Biochemist: The target is nicotinamide-nucleotide amidase from Spirochaeta isovalerica, possibly just one domain: MTMTAAESCTGGLIAKIMTDMAGSSEVFWGGFITYSNDSKEKLIGVPAETLEHFGAVSDETVRAMAEGALKRSTADCSLAVSGIAGPGGGTAEKPVGTVWIGVALKKGTVLSRIYHFEGDRAAIRGETAKQAISMLIDLISHIDY

The starting design is a 63-residue minibinder: RRRNKERVKEAKELAREHKERARKLSKEGRRFVVKLYKILFRYASGGKEEEVREFFKILDEVL

The predicted pose of the binder on its target:
């Protein structure tokens, strides 16, 4: 069983966390750094309409990212993160620290959650990475194989 | 010492939670989840080699 990742606000941090451990190739297929909206479209097929209508930091976009990462890989499951790590880029509706995290299974289950992390840019990115890995663990742990 | 004791306690709690959920997992799914727990702990602990080795030893004993 392997996983893939689609990273926006974390910029490759999740891939680094995964590959920091020797033998991670047994579980980590590879990942996508989809930092710009254009890269979300071109690398993992997030629809332009989704990005235009809902924005990059949205339930719809993070679900499309998780699904797209699966389609562009041979992994069994995926995680995706998209958010506002700051110090800029926040709004009243989506303040700095707003992050959507999605997880998906090859067999069609897709879950997503919104999080509001505190701290500076490094702290928000780190908490995002930890929570994304935790959310994927929870998804797999609740599925009967 | 006190910090190490706290991390050992956290590892045991995580392993217990995983063990309860793992009763319904396939062997492949269990192995996958265990490896993700190890990766998560290594990152959360700051990658301190001794603490990481201690956690992995506890996790392997429980699971």
């Amino acid at each position: 069983m392997t996983m893939t990742a689609a990273e926006s606000c974390t910029g490759g941090l999740i891939a680094k966390i995964m590959t920091d451990m020797a033998g991670s190739s047994e579980v980590f297929w590879g990942g996508f750094i989809t930092y710009s909206n254009d890269s979300k479209e071109k690398l993992i097929g997030v629809p332009a309409e989704t990005l235009e209508h809902f924005g990059a930091v949205s339930d719809e976009t993070v679900r499309a990212m998780a699904e797209g990462a699966l389609k562009r890989s041979t992994a069994d499951c995926s995680l995706a993160v998209s958010g506002i790590a700051g110090p800029g880029g926040g709004t009243a509706e989506k303040p700095v620290g707003t992050v959507w995290i999605g997880v998906a299974l090859k067999k069609g289950t897709v879950l997503s959650r919104i999080y509001h992390f505190e701290g500076d840019r490094a702290a928000i990115r780190g908490e995002t990475a930890k929570q994304a890995i935790s959310m994927l663990i929870d998804l797999i742990s609740h599925i009967d194989y | 010492r006190r910090r190490n004791k706290e991390r050992v306690k956290e590892a045991k709690e995580l392993a217990r939670e995983h063990k309860e959920r793992a009763r319904k997992l396939s062997k492949e799914g269990r192995r996958f989840v265990v490896k993700l727990y190890k990766i998560l702990f290594r990152y959360a602990s700051g990658g301190k080699e001794e603490e990481v080795r201690e956690f992995f030893k506890i996790l392997d004993e429980v699971l």

Where do they meet?

Structural biologist: The binder's second helix lies across a largely hydrophobic surface, including target M1, M3, I17, M18, M21, V27, I137 and I140. Target D20, E26 and K130 add charges. All structures and binding effects here are predicted, not measured.

Biochemist: Take E28W with L36F, in the second helix. E28 hydrogen-bonds to the backbone of target M1, and L36 touches target M18, L136 and I137. Is this design an improvement over the start?

Structural biologist: No, it's a large predicted step backward. No reliable bound arrangement emerges, so the new contacts are unknown. Either larger ring might crowd the interface. The starting design remains the current lead.

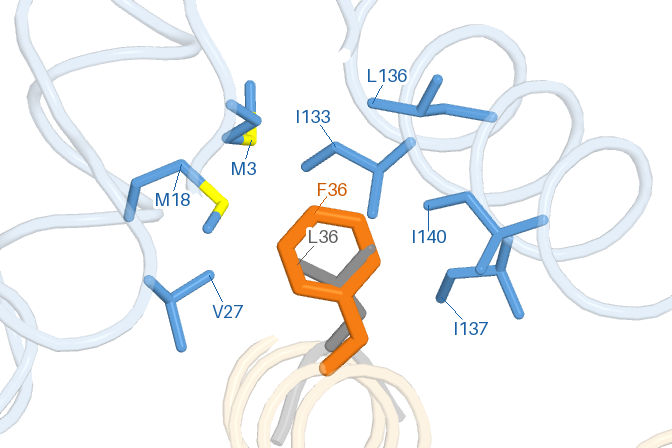
L36F near target M18, L136 and I137, with the old side chain gray, the new one orange and target residues blue. Throughout, dashed lines are the polar contacts of just the one model drawn; only those that persist from model to model count as bonds in the text.

Biochemist: What's the likely effect of R1S, K35M and R42Y? Terminal R1 has no steady partner. In the second helix, K35 touches target V27 and forms a salt bridge with target E26, while R42 meets target D20.

Structural biologist: Likely a gain in binding, and this becomes the current lead. M35 gives up the bridge but keeps target V27, and Y42 touches target D20 and M21. Added hydrophobic surface may help, though no replacement earns individual credit.

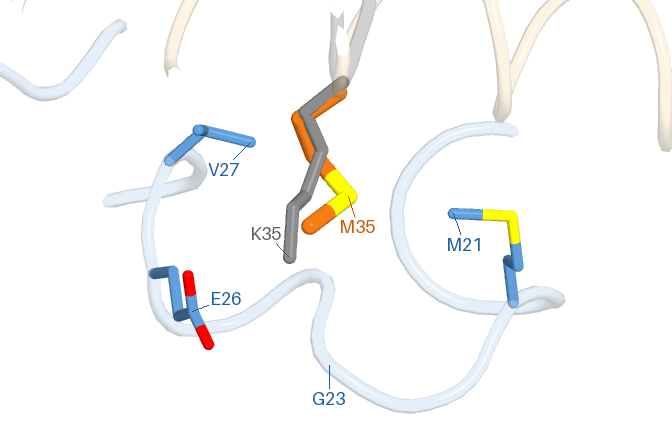
K35M beside target E26 and V27.

Biochemist: Along that helix, V33 touches target I140, Y37 target I137, and K38 target M21. Suppose I claim that V33A, Y37W and K38R make a better binder. Agree or disagree?

Structural biologist: Disagree; it's predicted to bind worse. W37 and R38 keep their partners, but A33 loses target I140, and binder F56 loses target M21. Alanine is probably too short to preserve the packing.

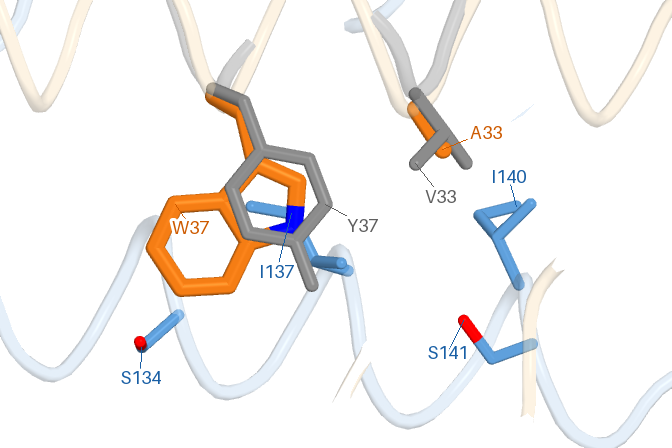
Y37W and V33A near target I137 and I140.

Biochemist: Loop residue L25 rests on target S141, and second-helix Y43 on target I17 and K130. Any binding penalty from L25I with Y43I?

Structural biologist: Yes, a predicted penalty. I25 keeps its partner, but I43 reaches only target I17, and binder R21 loses its hydrogen bond to target H142. The tyrosine's reach may matter, or the branched isoleucine may disturb the loop.

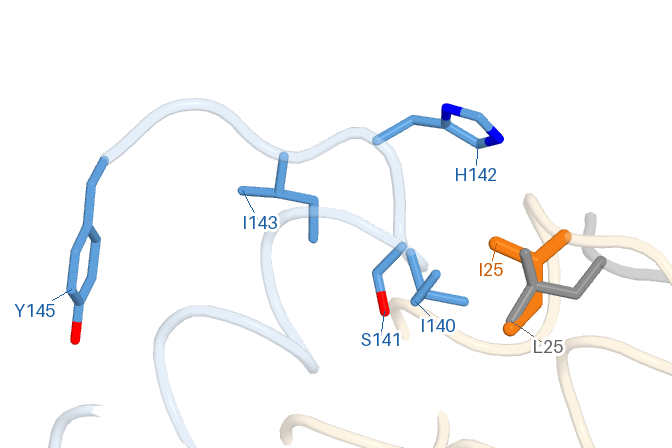
L25I beside target S141 and H142.

Biochemist: Consider M35R, K38E and Y42K. M35 touches target V27, K38 target M21, and Y42 target D20 and M21. Is that an improvement over the current lead?

Structural biologist: No, the prediction is a step backward. R35 restores the salt bridge with target E26, but E38 only grazes target M21, and K42 loses target D20. The bridge apparently can't make up for thinner packing nearby.

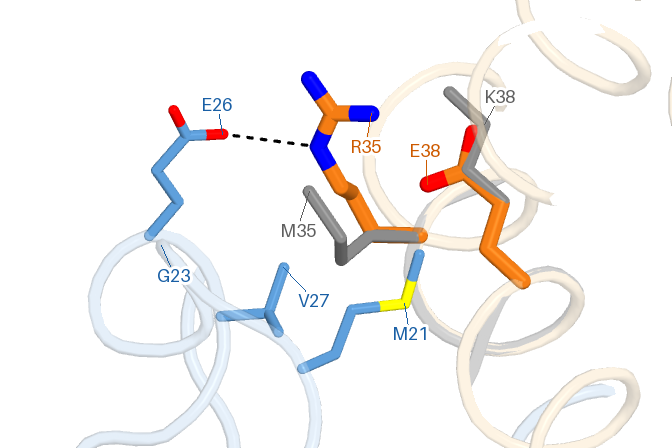
M35R and K38E near target M21, E26 and V27.

Biochemist: In the second helix, I39 nestles against target I17, M18 and M21, and Y43 against target I17 and K130. What's the likely effect of I39Y with Y43E?

Structural biologist: Likely a large loss in binding. Y39 additionally reaches target S24 and V27. E43 forms a salt bridge with target K16, but loses target K130 and approaches negatively charged target D20. Crowding or repulsion could outweigh the added contacts.

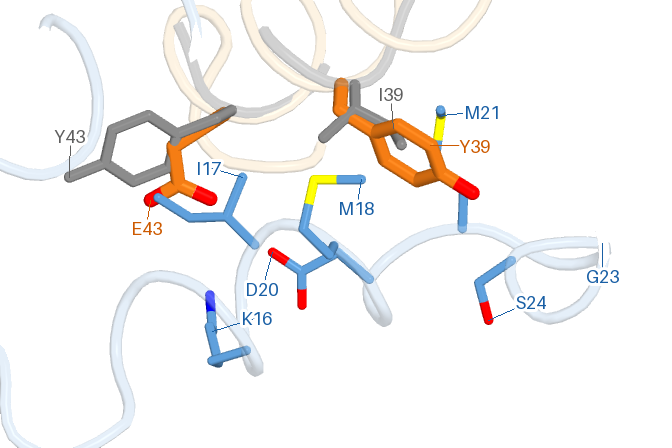
I39Y and Y43E among target K16, I17, M18, D20 and M21.

Biochemist: Second-helix F32 sits among target M1, T2, M3, V27, C77 and I140. Y37 touches target I137, and third-helix F56 touches target M21. My claim is that F32L, Y37F and F56L improve binding. Agree?

Structural biologist: Disagree; the modelled binding is worse. F37 keeps its partner, but L32 loses target T2 and C77, and L56 has no steady contact. The leucines probably fill less space than the rings, despite some new contacts elsewhere.

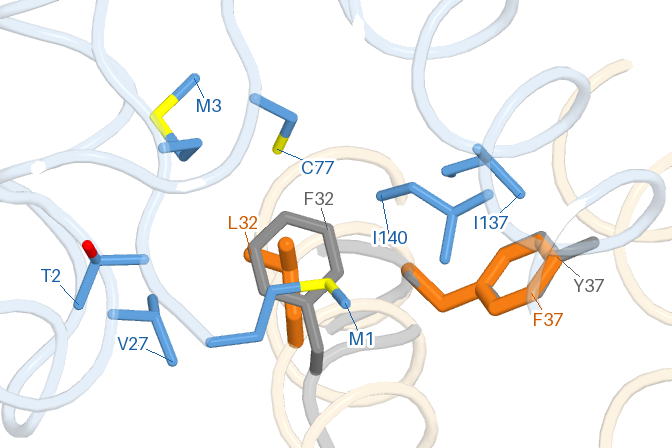
F32L and Y37F with target M3, V27, C77 and I137.

Biochemist: Any binding penalty from E28D, F32Y and Y43L? E28 holds the backbone of target M1, F32 occupies the pocket by target M3 and C77, and Y43 meets target I17 and K130.

Structural biologist: Yes, a large predicted penalty. The binder can't be placed with confidence, so contacts offer no explanation. Burying a hydroxyl in that greasy pocket is one possible cost.

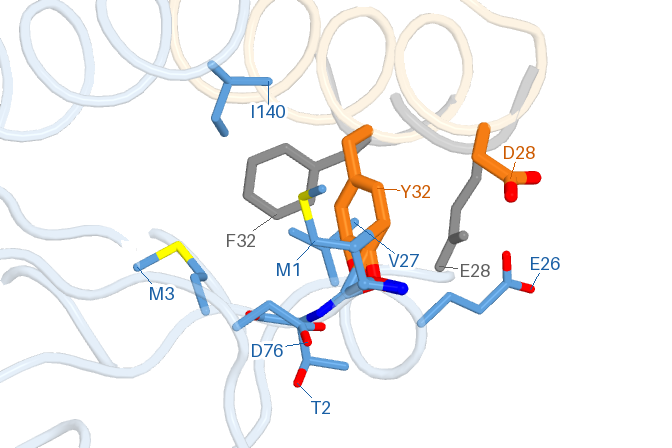
F32Y and E28D near target M1, M3, V27 and D76.

Biochemist: Take L25D and E28A. L25 touches target S141, while E28 contacts target M1 and lies near the like charge of target D76. Is this an improvement?

Structural biologist: No, it's predicted to be on par, so the current lead stays. D25 only brushes the target and A28 has no steady partner, while binder F32 and L36 gain packing. The old contacts seem dispensable, though relief of repulsion could mask a cost.

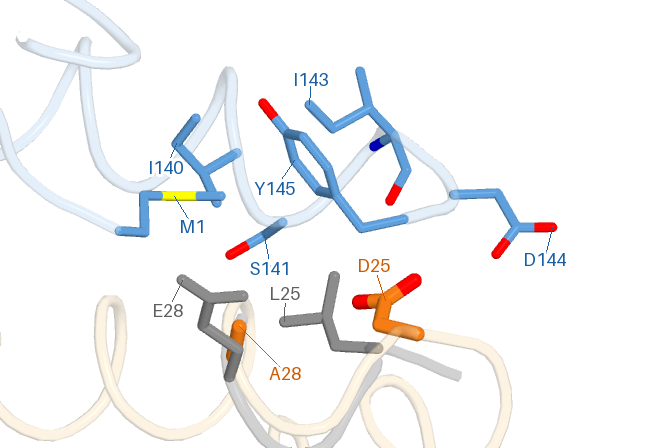
L25D and E28A near target M1, I140 and S141.

Biochemist: S1 and K48 lie in binder loops without steady target contacts. What's the likely effect of S1R with K48N?

Structural biologist: Likely no real change, and neither is kept. Neither new residue engages the target. This suggests that the earlier gain comes from binder position 35 or 42 rather than position 1.

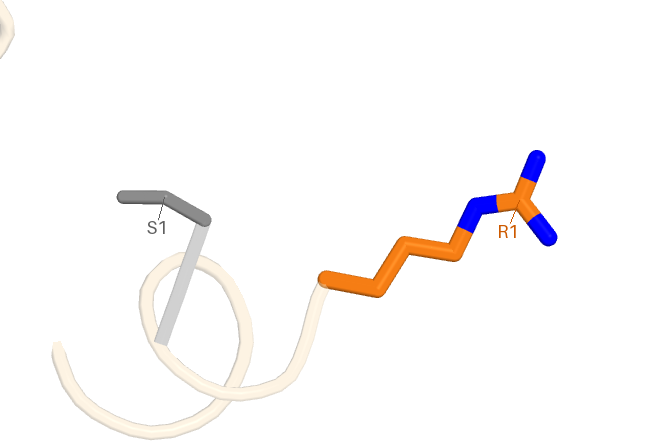
S1R, with the old binder laid onto the new pose and no target residue close enough to draw.

Biochemist: G29 and A44, toward opposite ends of the second helix, also lack steady partners. I claim that G29L with A44E makes a better binder. Agree or disagree?

Structural biologist: Agree, it's predicted to bind better and becomes the current lead. L29 reaches target M1 and E44 leans on target K130, although binder R21 loses target H142. Either may usefully extend the interface, and leucine also favors a helix more than glycine does.

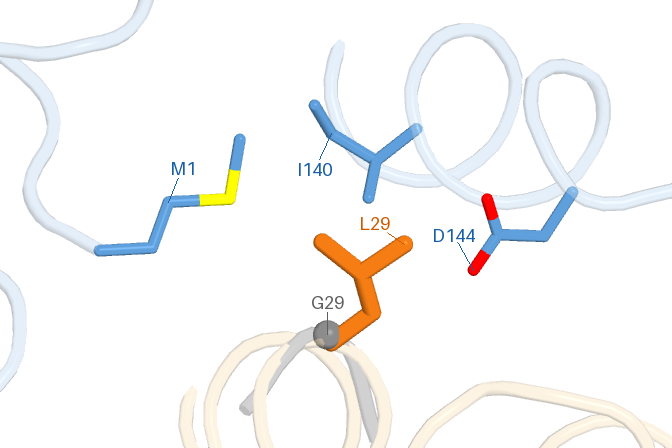
G29L near target M1, I140 and D144.

Biochemist: M35 now touches target M21 and V27, and Y37 still meets target I137. Any binding penalty from M35I with Y37F?

Structural biologist: Yes, a computed penalty. I35 trades target M21 for target E26, F37 keeps its partner, and binder R21 loses its salt bridge with target D138. Flexible methionine may fit better than isoleucine, or the tyrosine hydroxyl may matter.

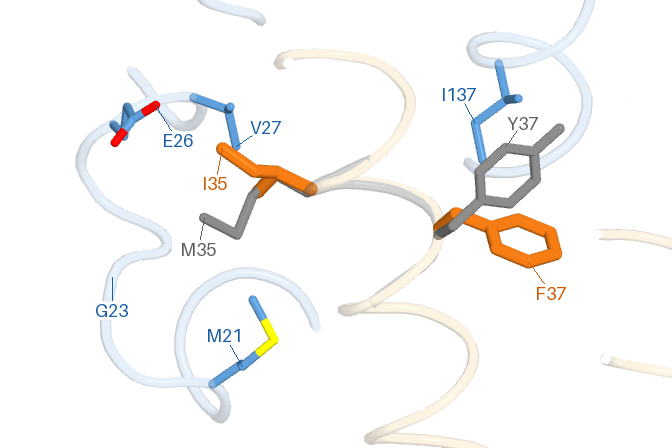
M35I and Y37F with target M21, E26, V27 and I137.

Biochemist: Loop residue S26 hydrogen-bonds to target D144, and Y42 lies against target D20 and M21. Is S26P with Y42R an improvement over the current lead?

Structural biologist: Yes, a large predicted improvement, and both are carried forward. P26 and binder L29 now touch target Y145, while R42 retains both partners. Proline may steady the loop, and arginine may suit the nearby aspartate. Since arginine is also the starting residue, I suspect the proline, but their effects aren't separated.

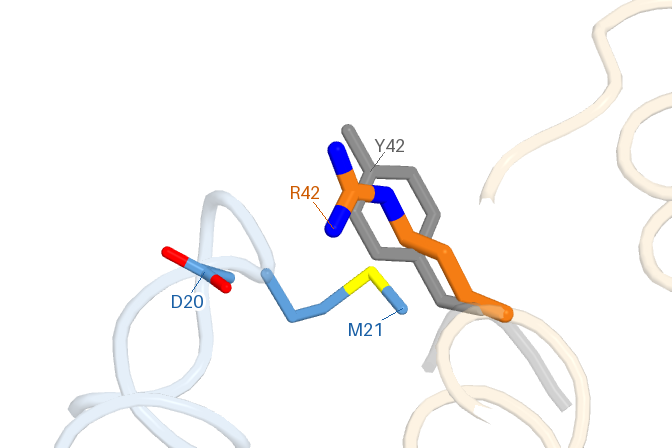
Y42R beside target D20 and M21.

Biochemist: What's the likely effect of F32W with F56M? F32 still occupies the pocket that includes target M3, C77 and I140, and F56 touches target M21.

Structural biologist: Likely a large loss in binding. M56 keeps its partner, but W32 loses target M3, C77 and I140. Tryptophan seems too bulky to settle where phenylalanine does.

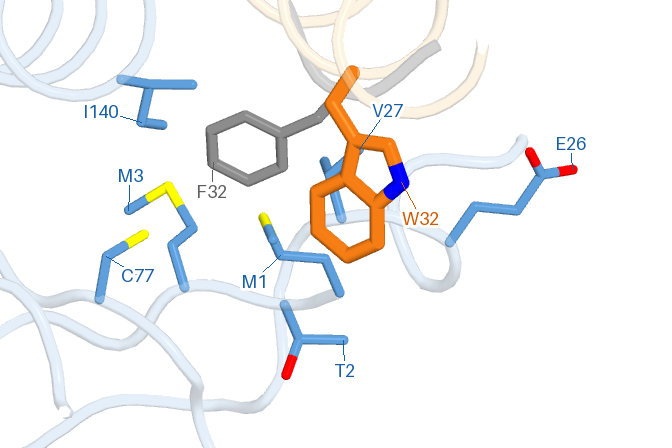
F32W with target M3, V27, C77 and I140.

Biochemist: L25 touches target S141, and Y37 target I137. Suppose I claim that L25R with Y37F binds better than the current lead. Agree?

Structural biologist: Disagree; it's expected to bind far worse. R25 shifts to target Y145, and F37 stays on target I137. The contacts don't explain so large a drop. Arginine may suit this loop poorly, but every design lacking Y37 also falls behind.

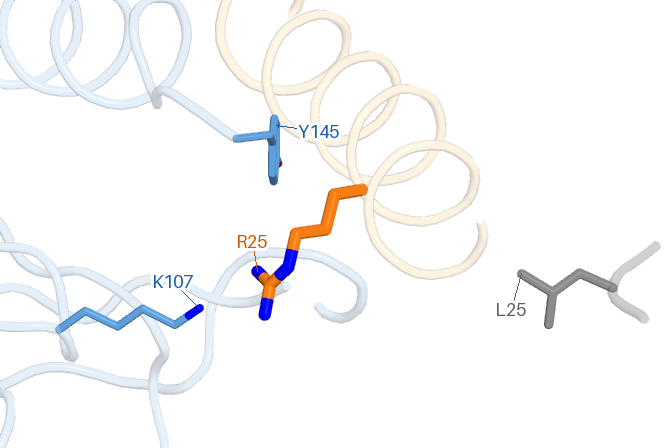
L25R near target K107 and Y145, with the old binder laid onto the new pose.

Biochemist: L29 touches target M1, I140 and Y145, and L36 touches target M3, M18 and I137. Any binding penalty from L29M with L36F?

Structural biologist: Yes, a large predicted penalty. M29 loses target I140. F36 adds target L136, but binder F32 loses target M3, so the new ring may displace its neighbor. New salt bridges elsewhere don't rescue the design.

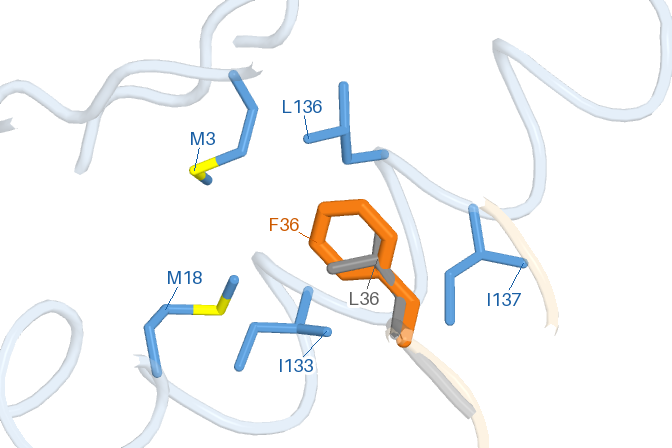
L36F among target M3, M18, L136 and I137.

Biochemist: Which design is best overall?

Structural biologist: The one carrying R1S, S26P, G29L, K35M and A44E, predicted to bind far better than the start: SRRNKERVKEAKELAREHKERARKLPKELRRFVVMLYKILFRYESGGKEEEVREFFKILDEVL

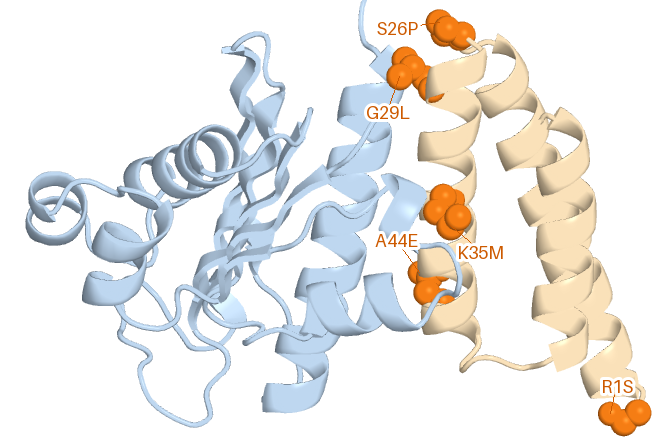
The final complex, with the target pale blue, the binder pale orange and side chains that differ from the start as orange spheres.

Biochemist: So what does this target want from a binder?

Structural biologist: The predictions favor a closely fitted hydrophobic face on the second helix: F32 in the pocket by target M3 and C77, L36 against target M18 and I137, and I39 against target I17, M18 and M21. Around these, they favor aliphatic L29 and V33, flexible M35, and aromatic Y37, Y43 and F56. At the edges, they favor P26 beside target Y145, with R42 and E44 near the opposite charges of target D20 and K130.

Because the replacements come in groups, individual preferences remain inferences. Still, the predictions argue against resizing F32 or adding a hydroxyl to it, putting rings at binder positions 36 or 39, shortening V33, replacing Y37 or Y43, and trading hydrophobic fit for a salt bridge.